# Fitting a nanobody to an EF-Tu-like domain

How does a binder grip a surface where greasy side chains, exposed backbone and charges lie side by side? It must cover the nonpolar patches without stranding polar groups away from water. That was the problem posed by our target, a translation elongation factor EFTu-like domain-containing protein from Gammaproteobacteria.

The target sequence: MLPEHREKILGVAEVREVFRSSKFGAAAGCMVVEGTIYRNKPIRVLRDDQVIFTGQLQSLRRYKEDVNEVRTGMECGLAVRGYDVEAGDKIEVFEIQEFARTI

The starting nanobody: QVQLVESGGGLVQAGGSLRLSCAASRRLNAFLDMAWFRQAPGKEREFVAKIIIVLGKGTYGDSVKGRFTISRDKGKNTVYLQMDSLKPEDTAVYYCAAKRTPRDSTDPEYYNYWGQGTQVTVSS

Here is the predicted structure of the unmutated complex.
Amino acid sequence: MLPEHREKILGVAEVREVFRSSKFGAAAGCMVVEGTIYRNKPIRVLRDDQVIFTGQLQSLRRYKEDVNEVRTGMECGLAVRGYDVEAGDKIEVFEIQEFARTI
Amino acid sequence: QVQLVESGGGLVQAGGSLRLSCAASRRLNAFLDMAWFRQAPGKEREFVAKIIIVLGKGTYGDSVKGRFTISRDKGKNTVYLQMDSLKPEDTAVYYCAAKRTPRDSTDPEYYNYWGQGTQVTVSS
């Protein structure tokens, strides 16, 4: 049986350090190691190769600028809504793709 | 330890409806997806439906598509299976399962946690 929808990993970021501020809350300094991180796509947090949280990004930044995407090989800042990231966490951005049957 | 508890099974006439519930002992966001499987006597366990927790998006096995609807209530840590237009062929024990393995598959081996099952019997 084939599912009608499939998850596609769009990008992976590794959390390198966490910055905490009373003014701005917790933010993660990350390196994008695969694909592209998109601000408006669902994410999951992995630790020891297991999902520990699924949700949404609260923010995605390059230096001081809010951005919609960050590509592999670049550093970014991010925050996850409802979850305090830790160094060593991986952030995977994914989407659901609908299977189209081909002849 | 994660516990999943199914409820809502029972006896119903063909054409009727039932709503199954699966209560989880922790936040649903701890899981990638949750699913319902079923097993009739003498048959292998069959995938029924799954829901991607973060999106609330359901996918369905061919035999139940259009008749069953999976949903979740994150505030109650509960997943539901609304079963409409029930047929005698839907008679089975229904199991709730949850997955943390980052694998896009409906193979039962990738589901980390399972409930005890609830019986659904559809009379003709």
């Amino acid at each position: 049986m084939l599912p009608e929808h499939r998850e596609k990993i769009l990008g992976v970021a590794e959390v390198r350090e966490v910055f905490r501020s009373s003014k701005f809350g917790a933010a993660a300094g990350c390196m994008v190691v695969e694909g592209t991180i998109y601000r408006n796509k669902p994410i999951r947090v992995l630790r020891d190769d297991q999902v520990i949280f699924t949700g949404q990004l609260q923010s995605l930044r390059r230096y001081k600028e809010d951005v919609n995407e960050v590509r592999t090989g670049m550093e970014c800042g991010l925050a996850v809504r409802g979850y305090d990231v830790e160094a060593g966490d991986k952030i995977e951005v994914f989407e659901i793709q609908e299977f189209a049957r081909t002849i | 330890q994660v516990q999943l508890v199914e409820s809502g099974g029972g006896l119903v006439q063909a054409g009727g409806s039932l709503r199954l519930s699966c209560a989880a002992s922790r936040r649903l966001n701890a899981f990638l997806d949750m699913a319902w499987f079923r097993q009739a006597p003498g048959k292998e366990r069959e995938f029924v439906a799954k829901i991607i927790i973060v999106l609330g998006k359901g996918t369905y096995g061919d035999s139940v598509k259009g008749r069953f609807t999976i949903s979740r209530d994150k505030g109650k840590n509960t997943v539901y299976l609304q079963m409409d237009s029930l047929k005698p062929e839907d008679t089975a024990v229904y199991y709730c399962a949850a997955k943390r393995t980052p694998r896009d598959s409906t193979d039962p081996e990738y589901y980390n946690y399972w409930g005890q099952g609830t019986q659904v019997t559809v009379s003709s």

Every structure and binding effect here was computed, not measured. Residues were numbered sequentially along each chain, without an antibody scheme. A script made each candidate by substitution in the incumbent, the best design up to that point.

## 1. R27→G/I53→V

The candidate carrying R27→G/I53→V ranked lower than the starting nanobody. In CDR1, R27 had only grazed target F53 and G82, while I53 in CDR2 had brushed target T54. Such faint contacts explained little, and the variant could not be placed reliably. Glycine may have loosened its loop, but the two effects were not separated.

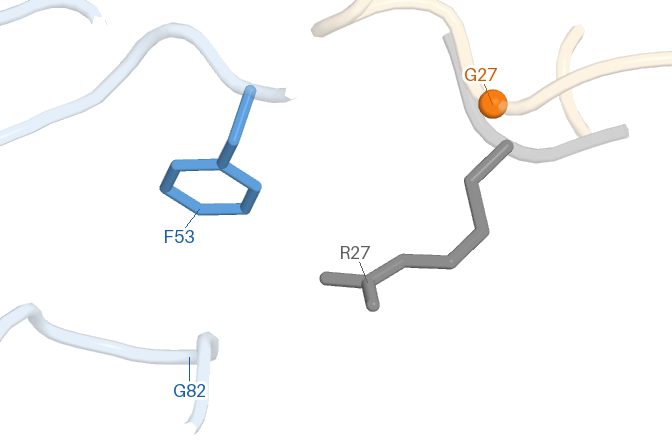
R27→G is shown near target F53 and G82, with the old side chain gray, the new residue orange and target residues blue. The close-ups each come from a single predicted structure, whose polar contacts are dashed; the text follows the consensus of the predictions, so the two can differ.

## 2. L32→F

L32→F was predicted to be deleterious. This CDR1 leucine had rested against target R44, whose side chain offers a hydrocarbon stretch beneath its charge. Phenylalanine kept the nonpolar character but gave no trustworthy pose, so perhaps the larger, flat ring fitted poorly.

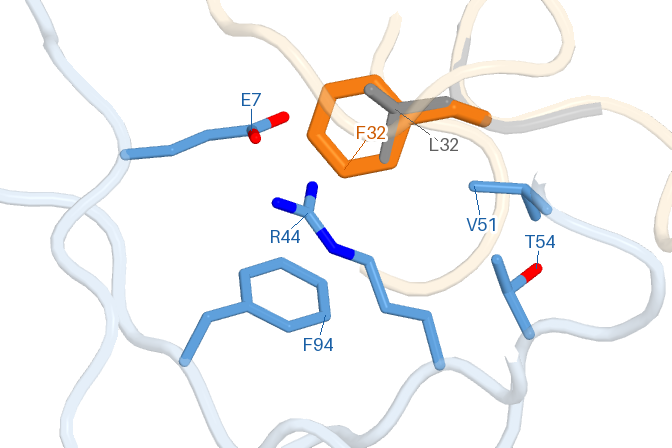
L32→F is overlaid on the earlier pose, among target R44, V51 and T54.

## 3. V54→Y/T59→N

With V54→Y/T59→N, both in CDR2, the modelled interface deteriorated. Binder V54 had nestled among target P42, T54, G55 and F94, and binder T59 had lain against target H5. No convincing complex emerged. Tyrosine plausibly overfilled the valine's niche, although the asparagine could also have been responsible.

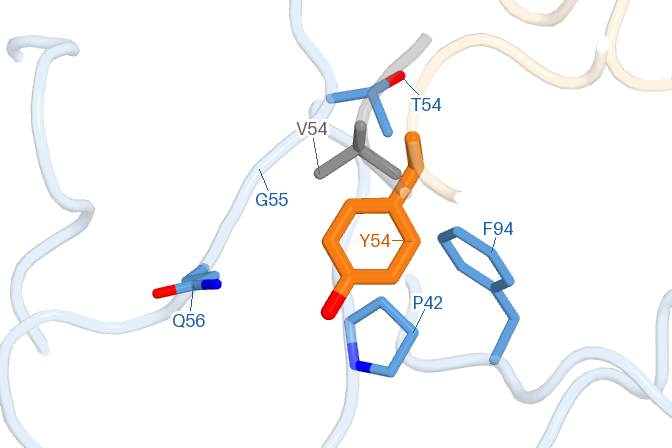
V54→Y appears with target P42, T54, G55 and F94.

## 4. P102→R

P102→R scored below the incumbent. The proline, in CDR3, had leaned on target L46, a natural partner for a compact nonpolar ring. The variant's placement was uncertain, but a long, charged arginine might have sacrificed both that fit and the loop's stiffness.

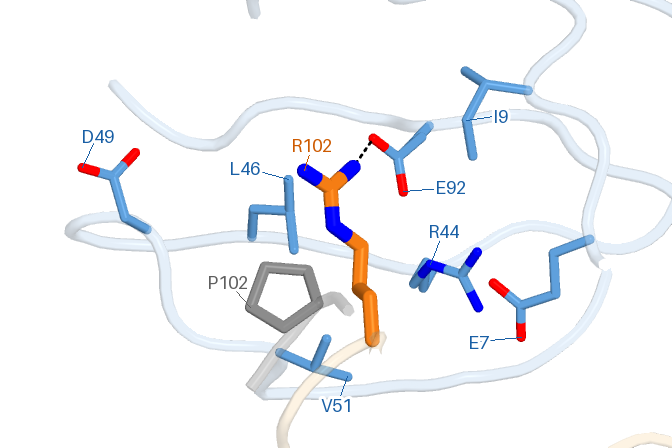
P102→R is drawn near target R44, L46 and D49.

## 5. L32→S

The L32→S candidate was predicted to bind more weakly, leaving the starting design in place. Small, polar serine probably could not reproduce the leucine's packing against target R44, though there was no dependable pose to check. With phenylalanine also disfavored, this CDR1 position seemed sensitive to size and shape.

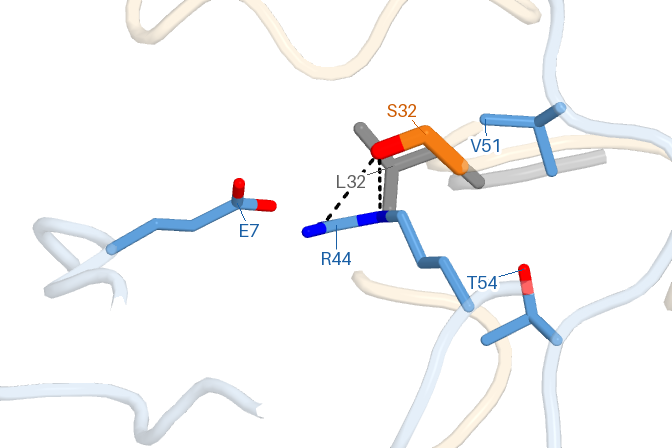
L32→S is shown with target E7, R44, V51 and T54.

## 6. K57→Y

K57→Y ranked far higher and became the incumbent. The CDR2 lysine had hydrogen-bonded to target H5 and lain against H5 and I96. Tyrosine gave up that hydrogen bond but kept both packing partners, and it reached target E98 with both packing and a hydrogen bond. Nearby, binder I52 gained contact with target F94.

An aromatic ring offers a broad face to histidine and isoleucine, and it is less costly to shield from water than a charged lysine. That, together with the added contacts, plausibly accounted for the gain.

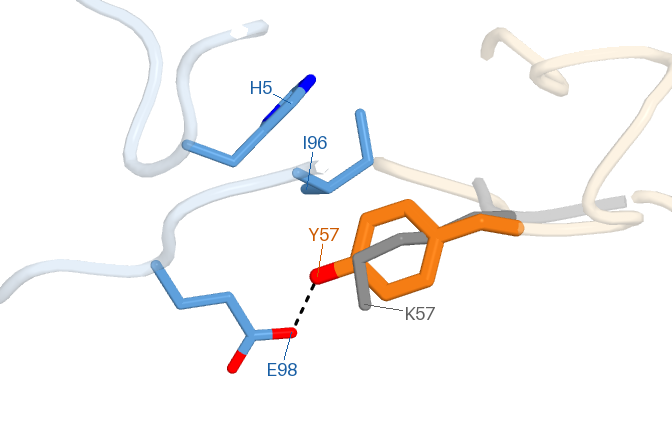
K57→Y is seen beside target H5, I96 and E98.

## 7. K50→Y

K50→Y scored far below the new incumbent. In CDR2, K50 had made only glancing contact with target H5 and E7, so direct contacts did not explain so large a loss. The variant had no reliable placement. Possibly the lysine's charge had helped near acidic E7, or the ring crowded its neighbors.

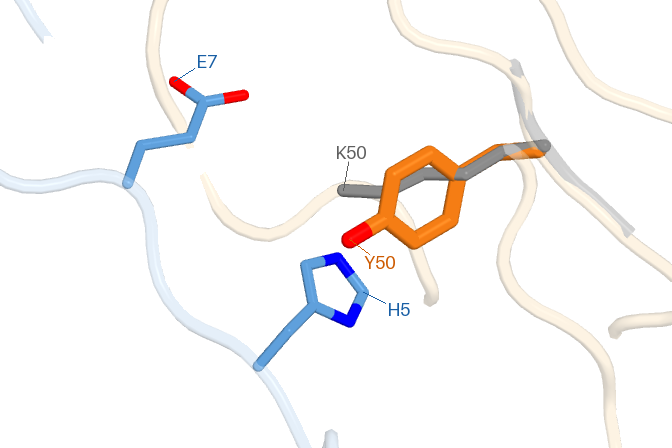
K50→Y is superimposed on the earlier pose near target H5 and E7.

## 8. D104→E

After D104→E, the modelled interface deteriorated. The CDR3 aspartate had touched target R6 and E7 and hydrogen-bonded to the E7 backbone, despite sitting near that residue's negative charge. Glutamate kept the hydrogen bond and the R6 contact, and it escaped the close approach of like charges. However, it lost the packing against E7, and binder Y57 no longer packed against target E98. The lost fit apparently outweighed any electrostatic relief.

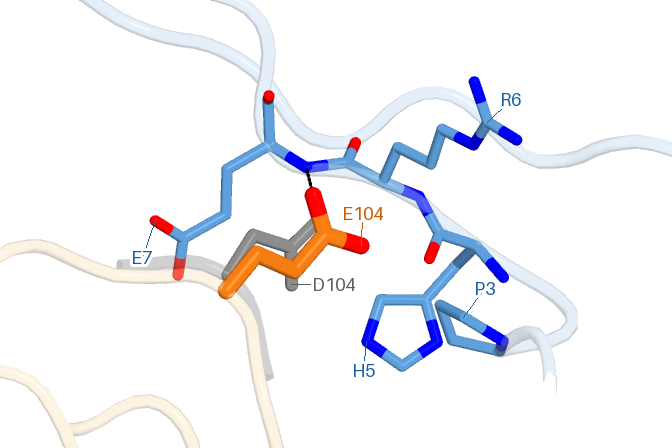
D104→E is pictured with target R6 and E7.

## 9. L32→D/T101→S

L32→D/T101→S was predicted to be strongly deleterious. In the incumbent, L32 of CDR1 had contacted target R44 and V51, whereas T101 of CDR3 had scarcely reached target Q50. You might expect aspartate to pair with the arginine, but no credible pose supported that. A charge beside nonpolar V51 may have been costly, though the serine's share remained unknown.

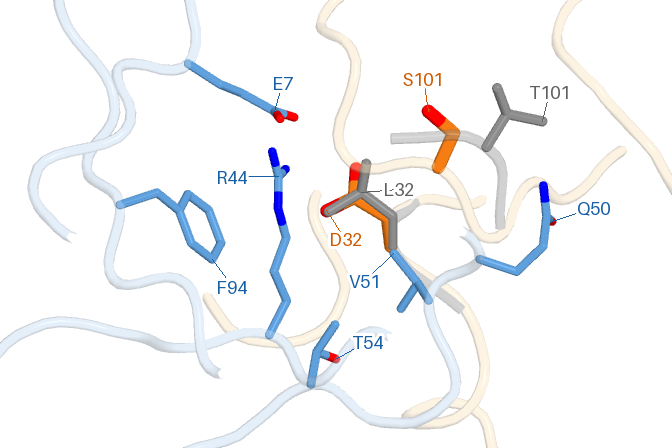
L32→D/T101→S is laid over the earlier pose, with target R44, Q50 and V51.

## 10. I52→W/R100→E

The pair I52→W/R100→E ranked far lower. Binder I52, in CDR2, had rested on target F94. Binder R100, in CDR3, had lain against target V51, with a hydrogen bond joining their backbones. Tryptophan added considerable bulk and glutamate reversed a charge. Either could have disturbed the interface, and the uncertain structure could not distinguish them.

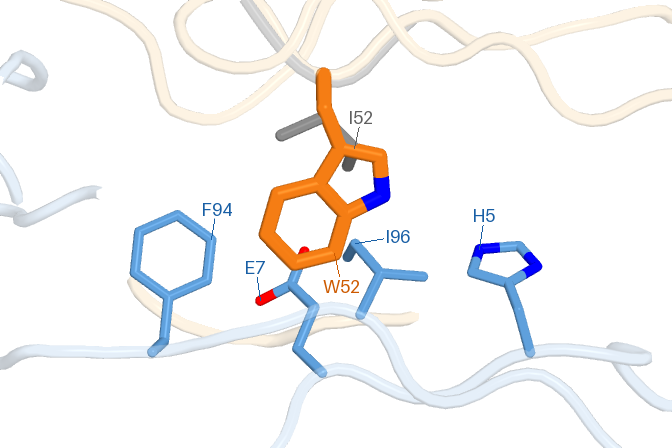
I52→W is overlaid on the earlier pose beside target F94 and I96.

## 11. Y57→L/R100→T

Y57→L/R100→T was predicted to bind more tightly, and both substitutions were carried forward. In CDR2, leucine retained the packing against target H5 and I96 but surrendered tyrosine's contacts with E98. In CDR3, threonine preserved the packing and backbone hydrogen bond with target V51 and added a hydrogen bond to target Q50. Elsewhere, binder D33 no longer sat close to the like charge of target E7, and binder I52 lost its contact with target F94.

Evidently the E98 hydrogen bond was dispensable in this setting. Leucine's nonpolar surface and threonine's short polar side chain both seemed to suit their neighbors, but neither could be credited alone.

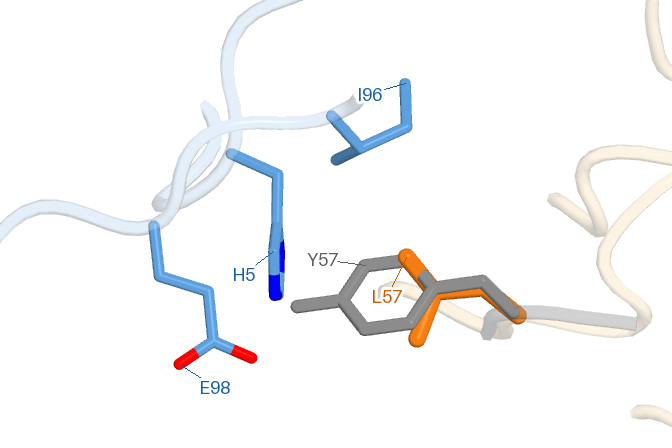
Y57→L is displayed with target H5, I96 and E98.

## 12. L57→Y/T101→N

With L57→Y/T101→N, the modelled interface deteriorated sharply. Binder L57 had covered target H5 and I96, while binder T101 had just skimmed target Q50. The new contacts could not be established. Because tyrosine had served well at 57 before, suspicion fell on the asparagine, although that earlier tyrosine had been accompanied by R100.

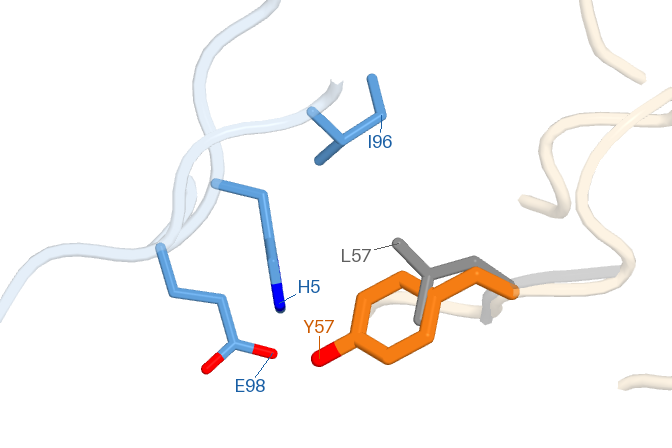
L57→Y is set onto the earlier pose near target H5, I96 and E98.

## 13. L55→Y

L55→Y scored below the incumbent. The CDR2 leucine had sat against target P42 and I96. Tyrosine kept those partners, extended to target F94 and E95, and hydrogen-bonded to the I96 backbone. These richer contacts did not explain the decline. Strain, or the cost of taking a hydroxyl out of water, might have offset them.

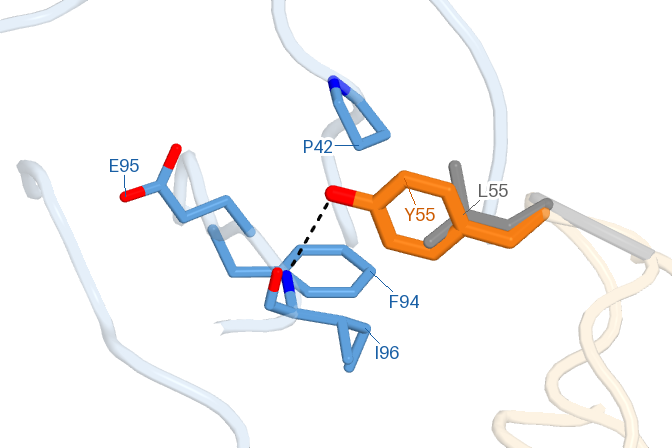
L55→Y is drawn among target P42, F94, E95 and I96.

## 14. R27→S/L57→I

For R27→S/L57→I, the prediction was much weaker binding. By now, binder R27 had a hydrogen bond to the backbone of target G82, which serine was probably too short to reach. Isoleucine branches closer to the backbone than leucine and may have fitted target H5 and I96 less well. With no dependable pose and neither substitution tested alone, both explanations stayed open.

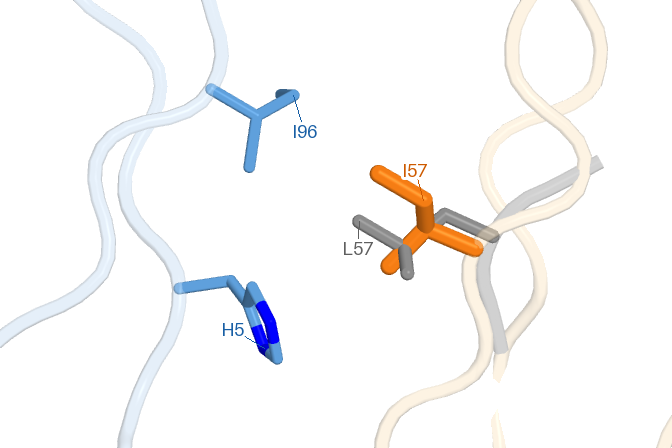
L57→I appears next to target H5 and I96.

## 15. P102→A

P102→A ranked far lower. In this incumbent, the CDR3 proline had contacted target L46 and D49, and the alanine variant found no convincing arrangement. Since both a small and a large replacement had fared badly, crowding alone was an unlikely explanation. Proline's ring, with its restraint on the backbone, probably mattered in itself.

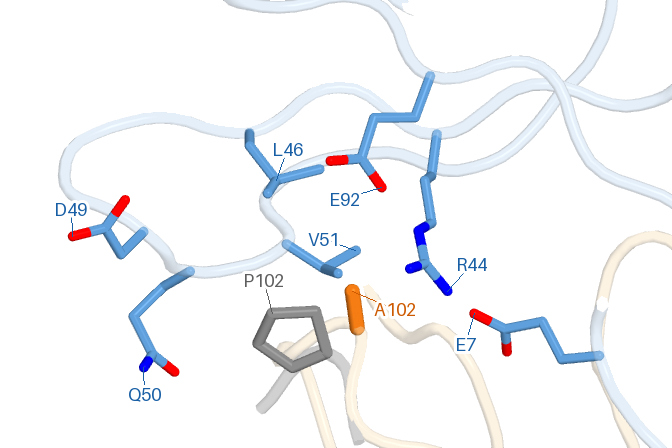
P102→A is superimposed on the earlier pose by target L46 and D49.

## 16. T101→N

On its own, T101→N was predicted to be strongly deleterious. It was therefore sufficient for a large loss like that of candidate 12, without the tyrosine. The threonine's marginal contact with target Q50 did not explain this, and the variant's pose was unresolved. Perhaps the branched side chain had helped shape CDR3 between binder T100 and P102.

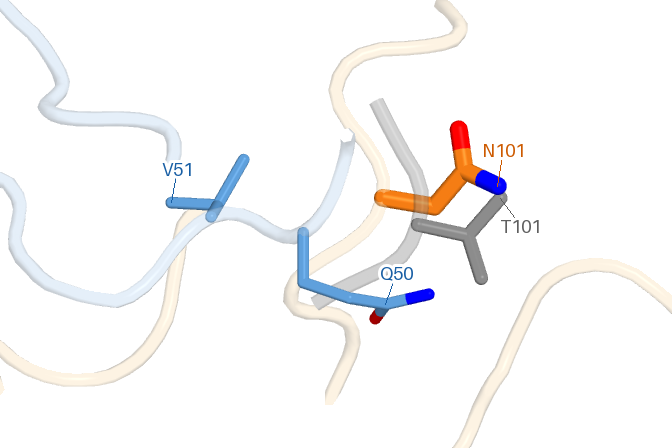
T101→N is shown alongside target Q50 and V51.

## 17. L32→F/P102→T

L32→F/P102→T scored far below the incumbent. It replaced the leucine lying against target V51 and the proline lying against target L46 and D49, and no reliable complex resulted. The loss could not be apportioned, but it agreed with the earlier single substitutions at both positions.

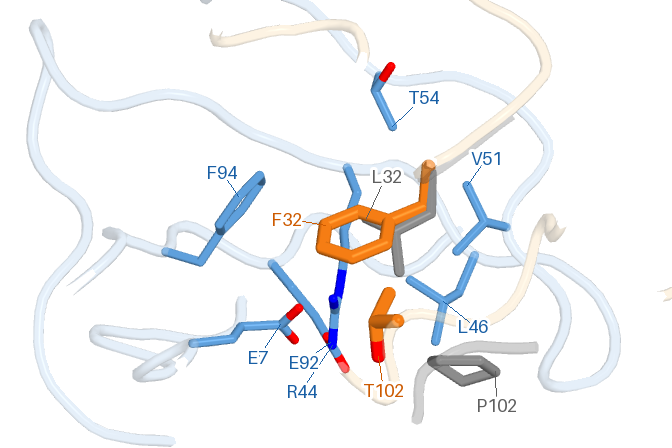
L32→F/P102→T is laid over the earlier pose, with target R44, L46 and V51.

## What the target asked of a binder

The best design was candidate 11, which differed from the start by K57→L/R100→T. It ranked far higher than the starting nanobody, and its interface was predicted with moderate confidence.

Its sequence: QVQLVESGGGLVQAGGSLRLSCAASRRLNAFLDMAWFRQAPGKEREFVAKIIIVLGLGTYGDSVKGRFTISRDKGKNTVYLQMDSLKPEDTAVYYCAAKTTPRDSTDPEYYNYWGQGTQVTVSS

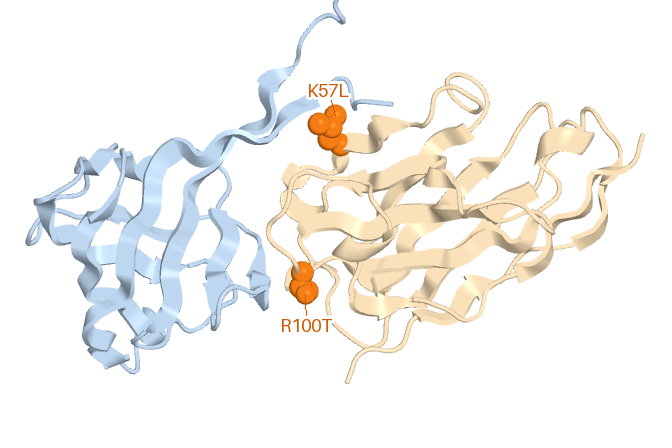
The whole final complex is shown with the target pale blue, the binder pale orange and the side chains of K57→L/R100→T as orange spheres.

The predictions favored a nonpolar CDR2 face, with binder I52, V54, L55 and L57 spread over target P42, F94, I96 and H5. At 57, tyrosine scored well above lysine, and leucine together with threonine at 100 scored higher still. They also favored keeping leucine at 32, against target V51, and proline at 102, against target L46.

Around that packing, the preferred model satisfied exposed target backbone: binder N29 hydrogen-bonded to T54, T100 to V51, D104 to E7 and R27 to G82. Threonine at 100 also reached target Q50, and aspartate suited 104 better than glutamate. Framework D62 and K65 formed salt bridges with target R101 and E4, respectively, although they, like N29, were never varied.

The predictions argued against aromatic bulk at binder positions 32, 50 and 55 and, less certainly, at 52 and 54, where it came with other substitutions. They also disfavored a small polar residue at 32 and every tested replacement of P102. And they favored retaining binder K50 and T101, where a single substitution cost a great deal even though the original side chains hardly met the target.